The binder covers a surface of YajD, a putative HNH nuclease from Escherichia coli O6:H1, that has two main parts: loops and a helix end from the earlier part of the chain, and a largely hydrophobic stretch near the C terminus. It is an 81-residue minibinder that meets this surface with two helices. All structures and binding effects here are computed, not measured, and may be mistaken.

Target sequence: MAIIPKNYARLESGYREKALKIYPWVCGRCSREFVYSNLRELTVHHIDHDHTNNPEDGSNWELLCLYCHDHEHSKYTEADQYGTTVIAGEDAQKDVGEAKYNPFADLKAMMNKKK

Starting binder sequence: SPPPPTPGEDAAMEREFEAVMDRAERQFMRVWGRRLEEGERMLRQGASPEEAARFLREMLAKLQRIMMKFLAEQRDLIFNQ

Predicted complex (target, then binder):
């Protein structure tokens, strides 16, 4: 993560500034990594698609590149139009089948050993 | 030289980093769930189990590397290391 300069923080005073401070600069869909020089191509996606829902803990935000953000919106728009379940709901049930292995726990252990 | 943190300041730094860890875990598991979905889709489309497993290992390694770097940077910022 790069440090956002203070003058940019004053100019960018909404949820975007906060999201860029609390999440790694990587697209959550395609894993493209970003740096300060191309950061404008990394967007804030509202997970529930409600731009007025901005919890302070950032739980309703994820970072997506422009392409993946547009693609994500297209999926939900089509589902709403036809009244069908978005694939994400089906994927959530599949995740339950794999709940025993938590690879983030491995990462937490590595963080503690670095101390 | 600056004075060492008080016990209250230490507790606040620990809570702040715990919040960072909680957010990171939510994001990590969401992205990992997407990788698992992709792996399963590969199998349904005719990829071998070996191809799907290699994809998942490579994606997990990348996700862990990115997240580890981010968390180390956040820890340094919070504890002024």
């Amino acid at each position: 993560m790069a440090i956002i300069p203070k003058n940019y923080a004053r100019l960018e005073s909404g949820y975007r500034e906060k999201a860029l401070k609390i999440y790694p600069w990587v697209c959550g869909r395609c894993s493209r990594e970003f740096v300060y020089s191309n950061l404008r191509e990394l967007t804030v996606h509202h997970i529930d698609h409600d731009h007025t829902n901005n919890p302070e803990d950032g739980s309703n935000w994820e970072l997506l590149c422009l392409y993946c953000h547009d693609h994500e919106h297209s999926k939900y728009t089509e589902a709403d139009q036809y009244g069908t379940t978005v694939i994400a709901g089906e994927d959530a049930q599949k995740d339950v089948g794999e709940a025993k292995y938590n690879p983030f726990a491995d990462l937490k252990a590595m963080m503690n050993k670095k101390k | 030289s600056p004075p060492p943190p008080t016990p209250g300041e230490d507790a606040a730094m620990e809570r702040e980093f715990e919040a960072v860890m909680d957010r990171a875990e939510r994001q990590f598991m969401r992205v990992w769930g997407r990788r698992l979905e992709e792996g399963e889709r590969m199998l349904r489309q005719g990829a071998s189990p070996e191809e799907a497993a290699r994809f998942l290992r490579e994606m997990l390694a990348k996700l862990q590397r990115i997240m580890m770097k981010f968390l180390a940077e956040q820890r340094d910022l919070i504890f002024n290391q």

Each design is made from the best design so far and compared with it. Mutations are always in the binder.

Q: Estimate whether L36N with Q74W improves, impairs, or maintains binding.

A: Likely impairs. In helix 1, L36 has no lasting contact, whereas N36 hydrogen-bonds to target E90 and Q93. In helix 2, W74 gives up glutamine's hydrogen bond to the backbone of target K21. The binder also shifts position. Either mutation could be responsible, and neither is kept.

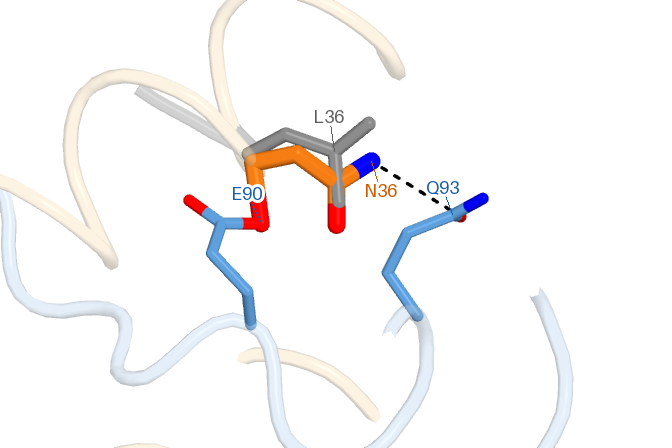
L36N near target E90 and Q93, with the old binder overlaid on the new pose, the old side chain gray, the new one orange and target residues blue. Throughout, dashed lines are the polar contacts of just the one model drawn; some don't hold up in repeat predictions, and the text doesn't count them.

Q: Is E25W expected to be affinity-enhancing or affinity-reducing?

A: Expected to be reducing. The helix 1 glutamate rests against target F104, and tryptophan spreads onto target N102 and P103 too. However, binder M21 and A24 lose their hold on F104, suggesting that the large ring crowds out its neighbors. E25 stays.

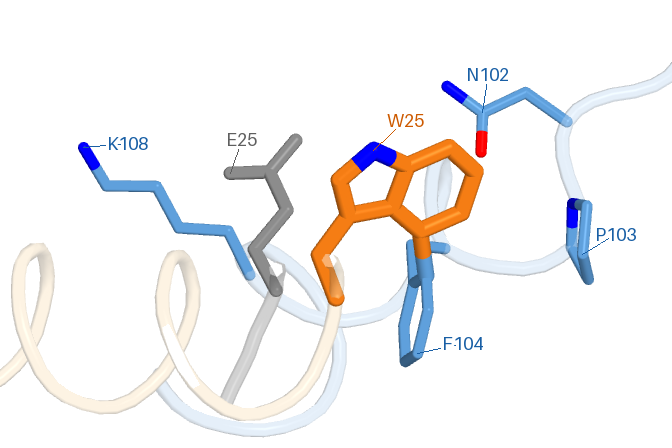
E25W beside target N102, P103, F104 and K108.

Q: True or false: M29V is predicted to bind less tightly than the best design so far.

A: False; predicted binding is roughly equal. Methionine in helix 1 lies against target N102 and P103, while the shorter valine only grazes N102. That packing seems dispensable or offset elsewhere. The mutation is not kept.

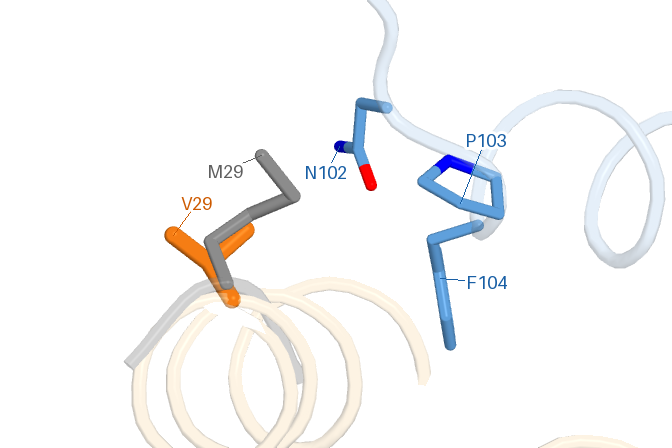
M29V beside target N102, P103 and F104.

Q: Is the design with E25V and R65H going to bind the target worse?

A: Yes, far worse in the prediction. V25 still touches target F104 and adds K108, but H65 in helix 2 loses arginine's salt bridge to target E33, and the binder moves. The effects of removing the two charges cannot be separated, and both mutations are dropped.

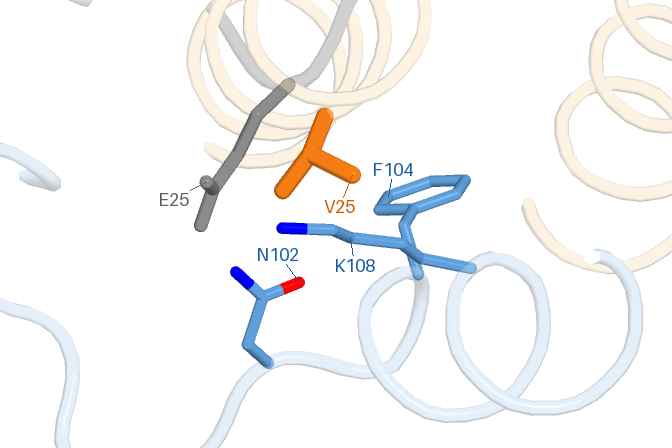
E25V beside target N102, F104 and K108.

Q: Estimate whether combining R34Y, L71A and L77Q improves, impairs, or maintains binding.

A: Likely improves, and all three carry forward. In helix 1, R34 forms a salt bridge with target E62 but sits close to the positive target R29. Tyrosine gives up that bridge and hydrogen-bonds to R29, plausibly relieving repulsion. In helix 2, A71 keeps leucine's contact with target M111 but loses F104, and position 77 makes no steady contact either way. No single mutation can claim the gain.

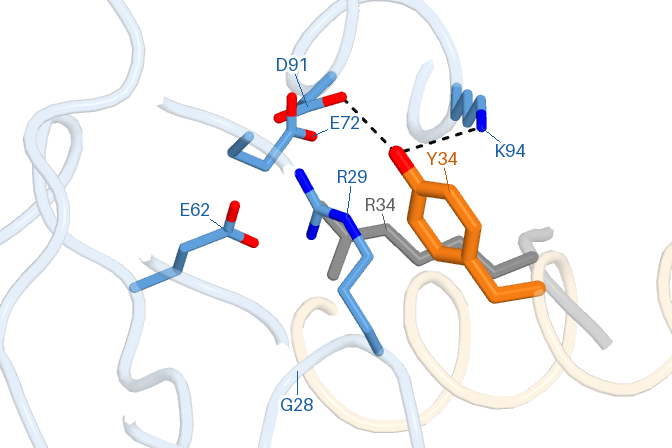
R34Y with target G28, R29, E62 and nearby residues.

Q: Is Q27Y expected to enhance or reduce affinity?

A: Expected to enhance it, so Y27 is kept. Glutamine in helix 1 lies against target Y23 and P24. Tyrosine preserves those contacts, extends to target V26 and G28, and hydrogen-bonds to the target backbone at V26, G28 and L63. Its ring probably fills space along the loop while placing the hydroxyl among backbone partners.

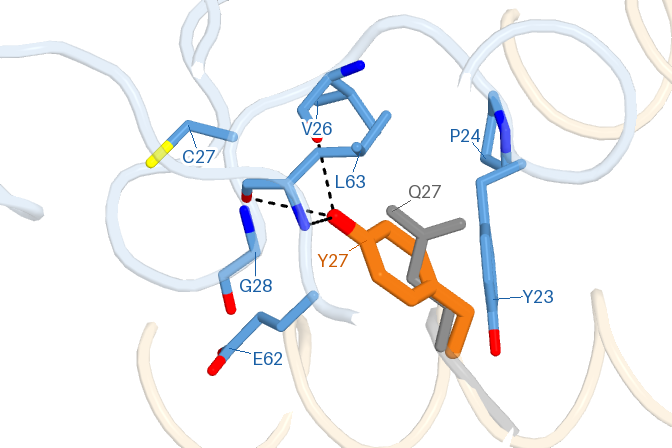
Q27Y among target Y23, P24, V26, G28 and L63.

Q: True or false: R75W weakens predicted binding.

A: False; it is roughly unchanged. The helix 2 arginine hydrogen-bonds to the backbone of target M111 and K114, whereas tryptophan leans on target K115. The trade appears even, and R75 stays.

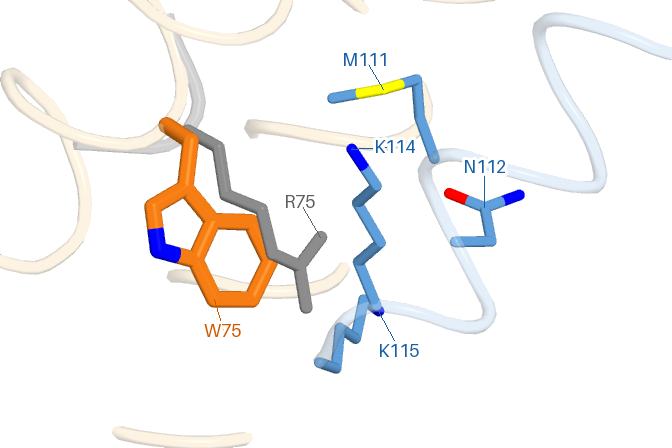
R75W beside target M111, N112, K114 and K115.

Q: Is the design with M21L and I66L going to bind worse?

A: No, it is predicted to bind slightly better, and both mutations are kept. L21 in helix 1 touches target K108, M111 and N112, as methionine does. L66 in helix 2 retains target E33 and adds V26. A subtly better fit may explain the gain, though it could come from either site.

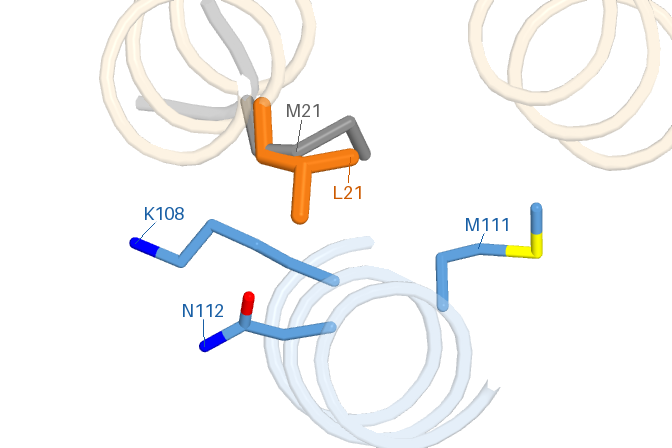
M21L beside target K108, M111 and N112.

Q: Estimate whether E37A, K62L and M67F together improve, impair, or maintain binding.

A: They likely maintain it. Position 37 in helix 1 remains peripheral. In helix 2, L62 loses lysine's hydrogen bonds to target S31, while F67 covers target F104, L107 and K108 just as methionine does. That patch appears to accept either hydrophobic side chain. None is kept.

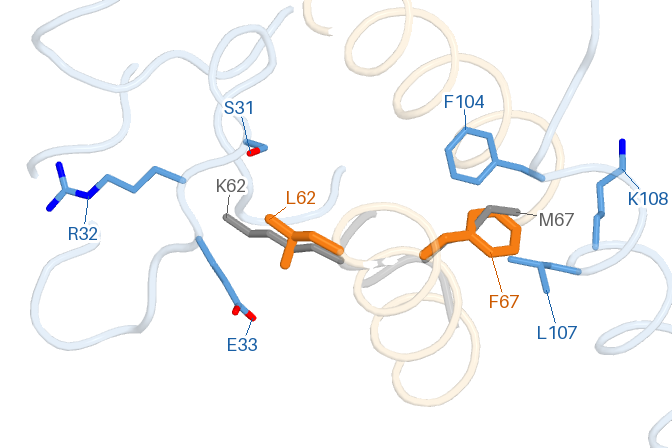
M67F and K62L with target S31, E33, F104, L107 and K108.

Q: Is M29Y with R35Q expected to be affinity-enhancing or affinity-reducing?

A: Expected to be strongly reducing. In helix 1, position 29 leaves target N102 and F104 for Q93 and V96. Q35 keeps arginine's hydrogen bond to the backbone of target R29 but loses contact with target C30. The binder shifts, and its L21 parts from target M111 and N112. This rearrangement may account for the loss, and both mutations are dropped.

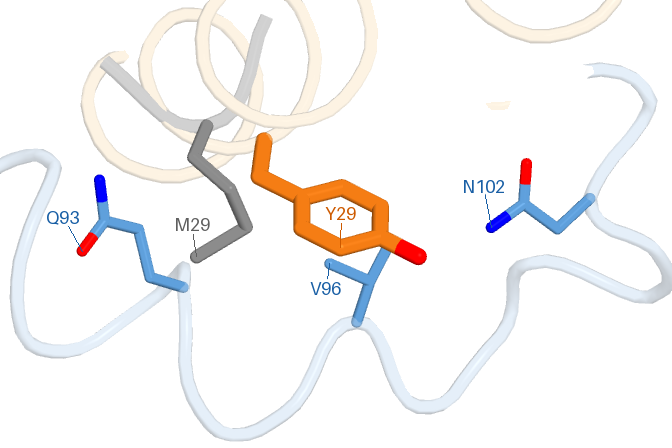
M29Y near target Q93, V96 and N102, with the old binder overlaid on the new pose.

Q: True or false: the M29W design is modelled to bind less tightly than the best design so far.

A: False; modelled binding is about equal, and M29 stays. Tryptophan retains target N102 and F104 and adds V96, K100 and Y101, but binder R30 loses its salt bridge to target E62. Since this larger ring is tolerated, bulk alone is unlikely to explain the previous result.

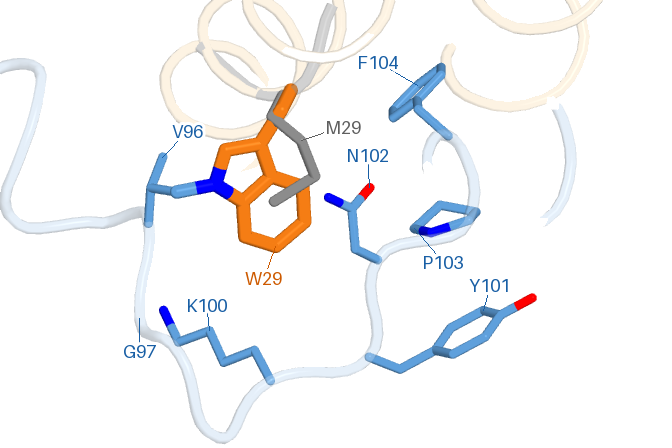
M29W among target V96, K100, Y101, N102 and F104.

Q: Is the design with E37H, L60W and R65N going to bind worse?

A: No, about equally, by prediction. H37 gains a hydrogen bond to target D95, and W60 in helix 2 trades target F104 for Y101 while keeping P103. N65 loses the salt bridge to target E33, which suggests that this bridge is not essential. None carries forward.

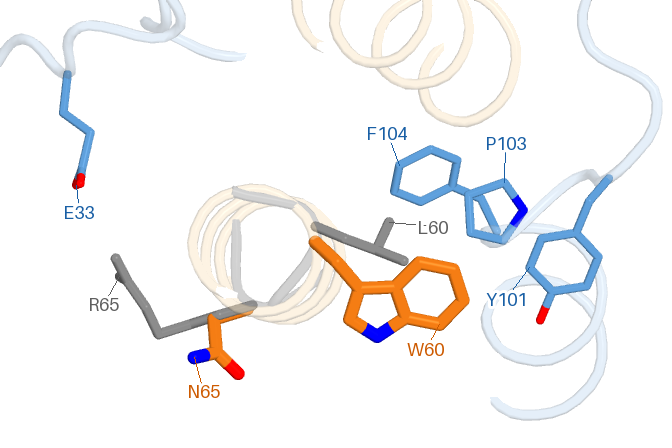
L60W and R65N with target E33, Y101, P103 and F104.

Q: Estimate whether Y34H with M67F improves, impairs, or maintains binding.

A: Likely maintains. Histidine still rests on target R29 but hydrogen-bonds to target E62 instead, and F67 again matches methionine's contacts. A mostly neutral polar ring seems an adequate substitute for tyrosine here. Neither mutation is kept.

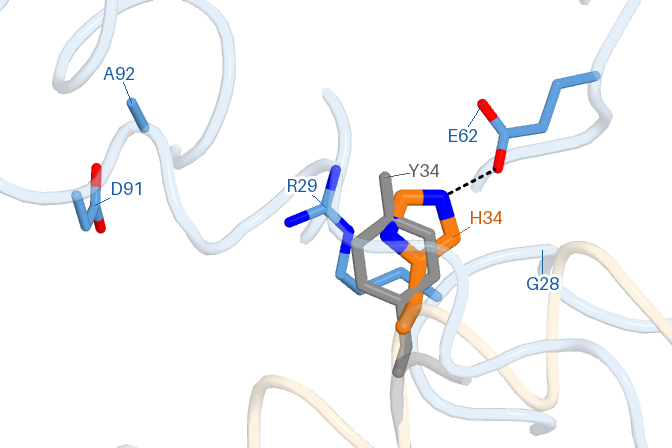
Y34H near target R29, E62 and A92.

Q: Is M59T expected to enhance or reduce affinity?

A: Expected to do neither. Methionine in helix 2 only brushes target S31, and threonine makes no lasting contact, so there is apparently little to lose. M59 stays.

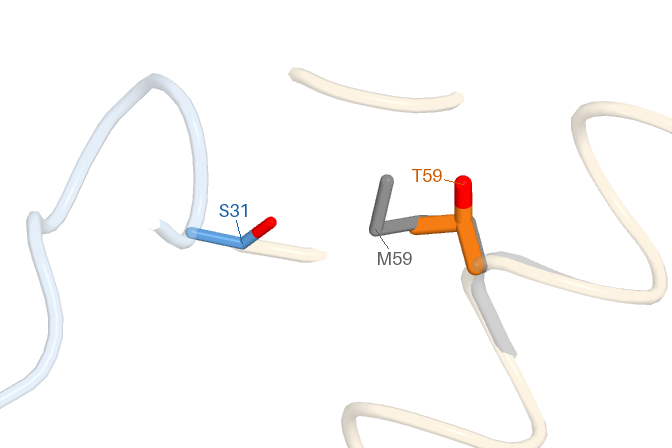
M59T near target S31.

Q: True or false: E25D, M29H and W32F together loosen predicted binding.

A: False; it stays roughly level. All three lie in helix 1. D25 preserves the hydrogen bond to target N102 and salt bridge to target K108 that glutamate now makes. H29 leaves target F104 and hydrogen-bonds to target V96 and N102, while F32 keeps target F104 but loses P103. The exchanges seem to balance, and none is kept.

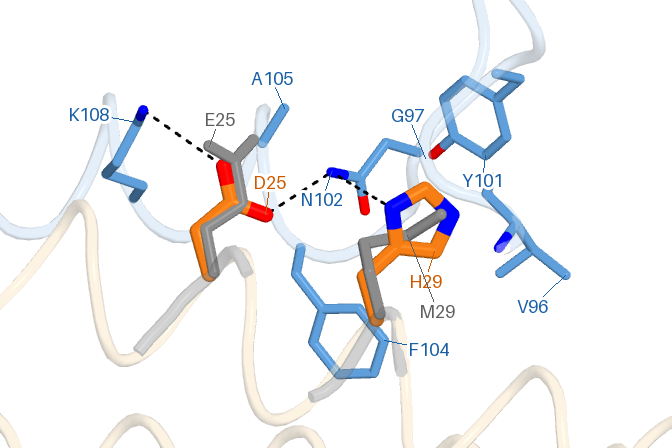
M29H and E25D with target V96, N102, F104 and K108.

Q: Is the E18H design going to bind the target worse?

A: No, it is predicted to bind about equally. Glutamate in helix 1 scarcely reaches target N112, whereas histidine hydrogen-bonds to it. The contacts do not clearly show why this brings no gain. E18 stays.

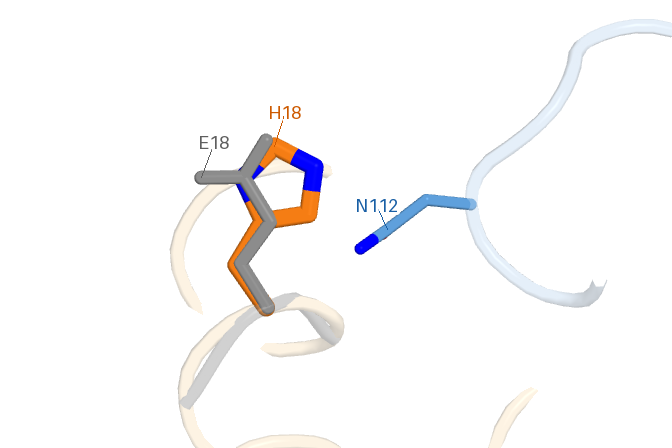
E18H beside target N112.

The best design overall carries M21L, Q27Y, R34Y, I66L, L71A and L77Q, and is predicted to bind far better than the starting binder.

Its sequence: SPPPPTPGEDAAMEREFEAVLDRAERYFMRVWGYRLEEGERMLRQGASPEEAARFLREMLAKLQRLMMKFAAEQRDQIFNQ

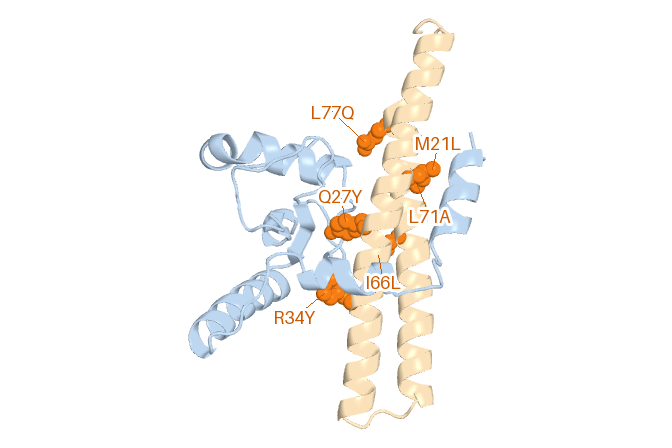
The final complex, with the target pale blue, the binder pale orange and side chains that differ from the start as orange spheres.

Against the target's earlier loops, the predictions most clearly favor tyrosine at binder position 27, combining ring packing with hydrogen bonds to the target backbone. They also appear to favor a neutral polar ring at binder position 34, beside target R29, though that evidence comes from combined mutations. Around target F104, L107 and M111, the modelled interface rests on hydrophobic side chains at binder positions 21, 28, 32, 60, 67 and 68. Leucines at 21 and 66 together add a slight edge, and a small side chain suffices at 71.

The predictions also favor keeping an acidic side chain at binder position 25, facing target K108, and avoiding tryptophan there. They disfavor the pairs that shift the binder: L36N with Q74W, and especially E25V with R65H and M29Y with R35Q. Additional contacts at binder positions 18, 29 and 37 bring no predicted benefit in these designs.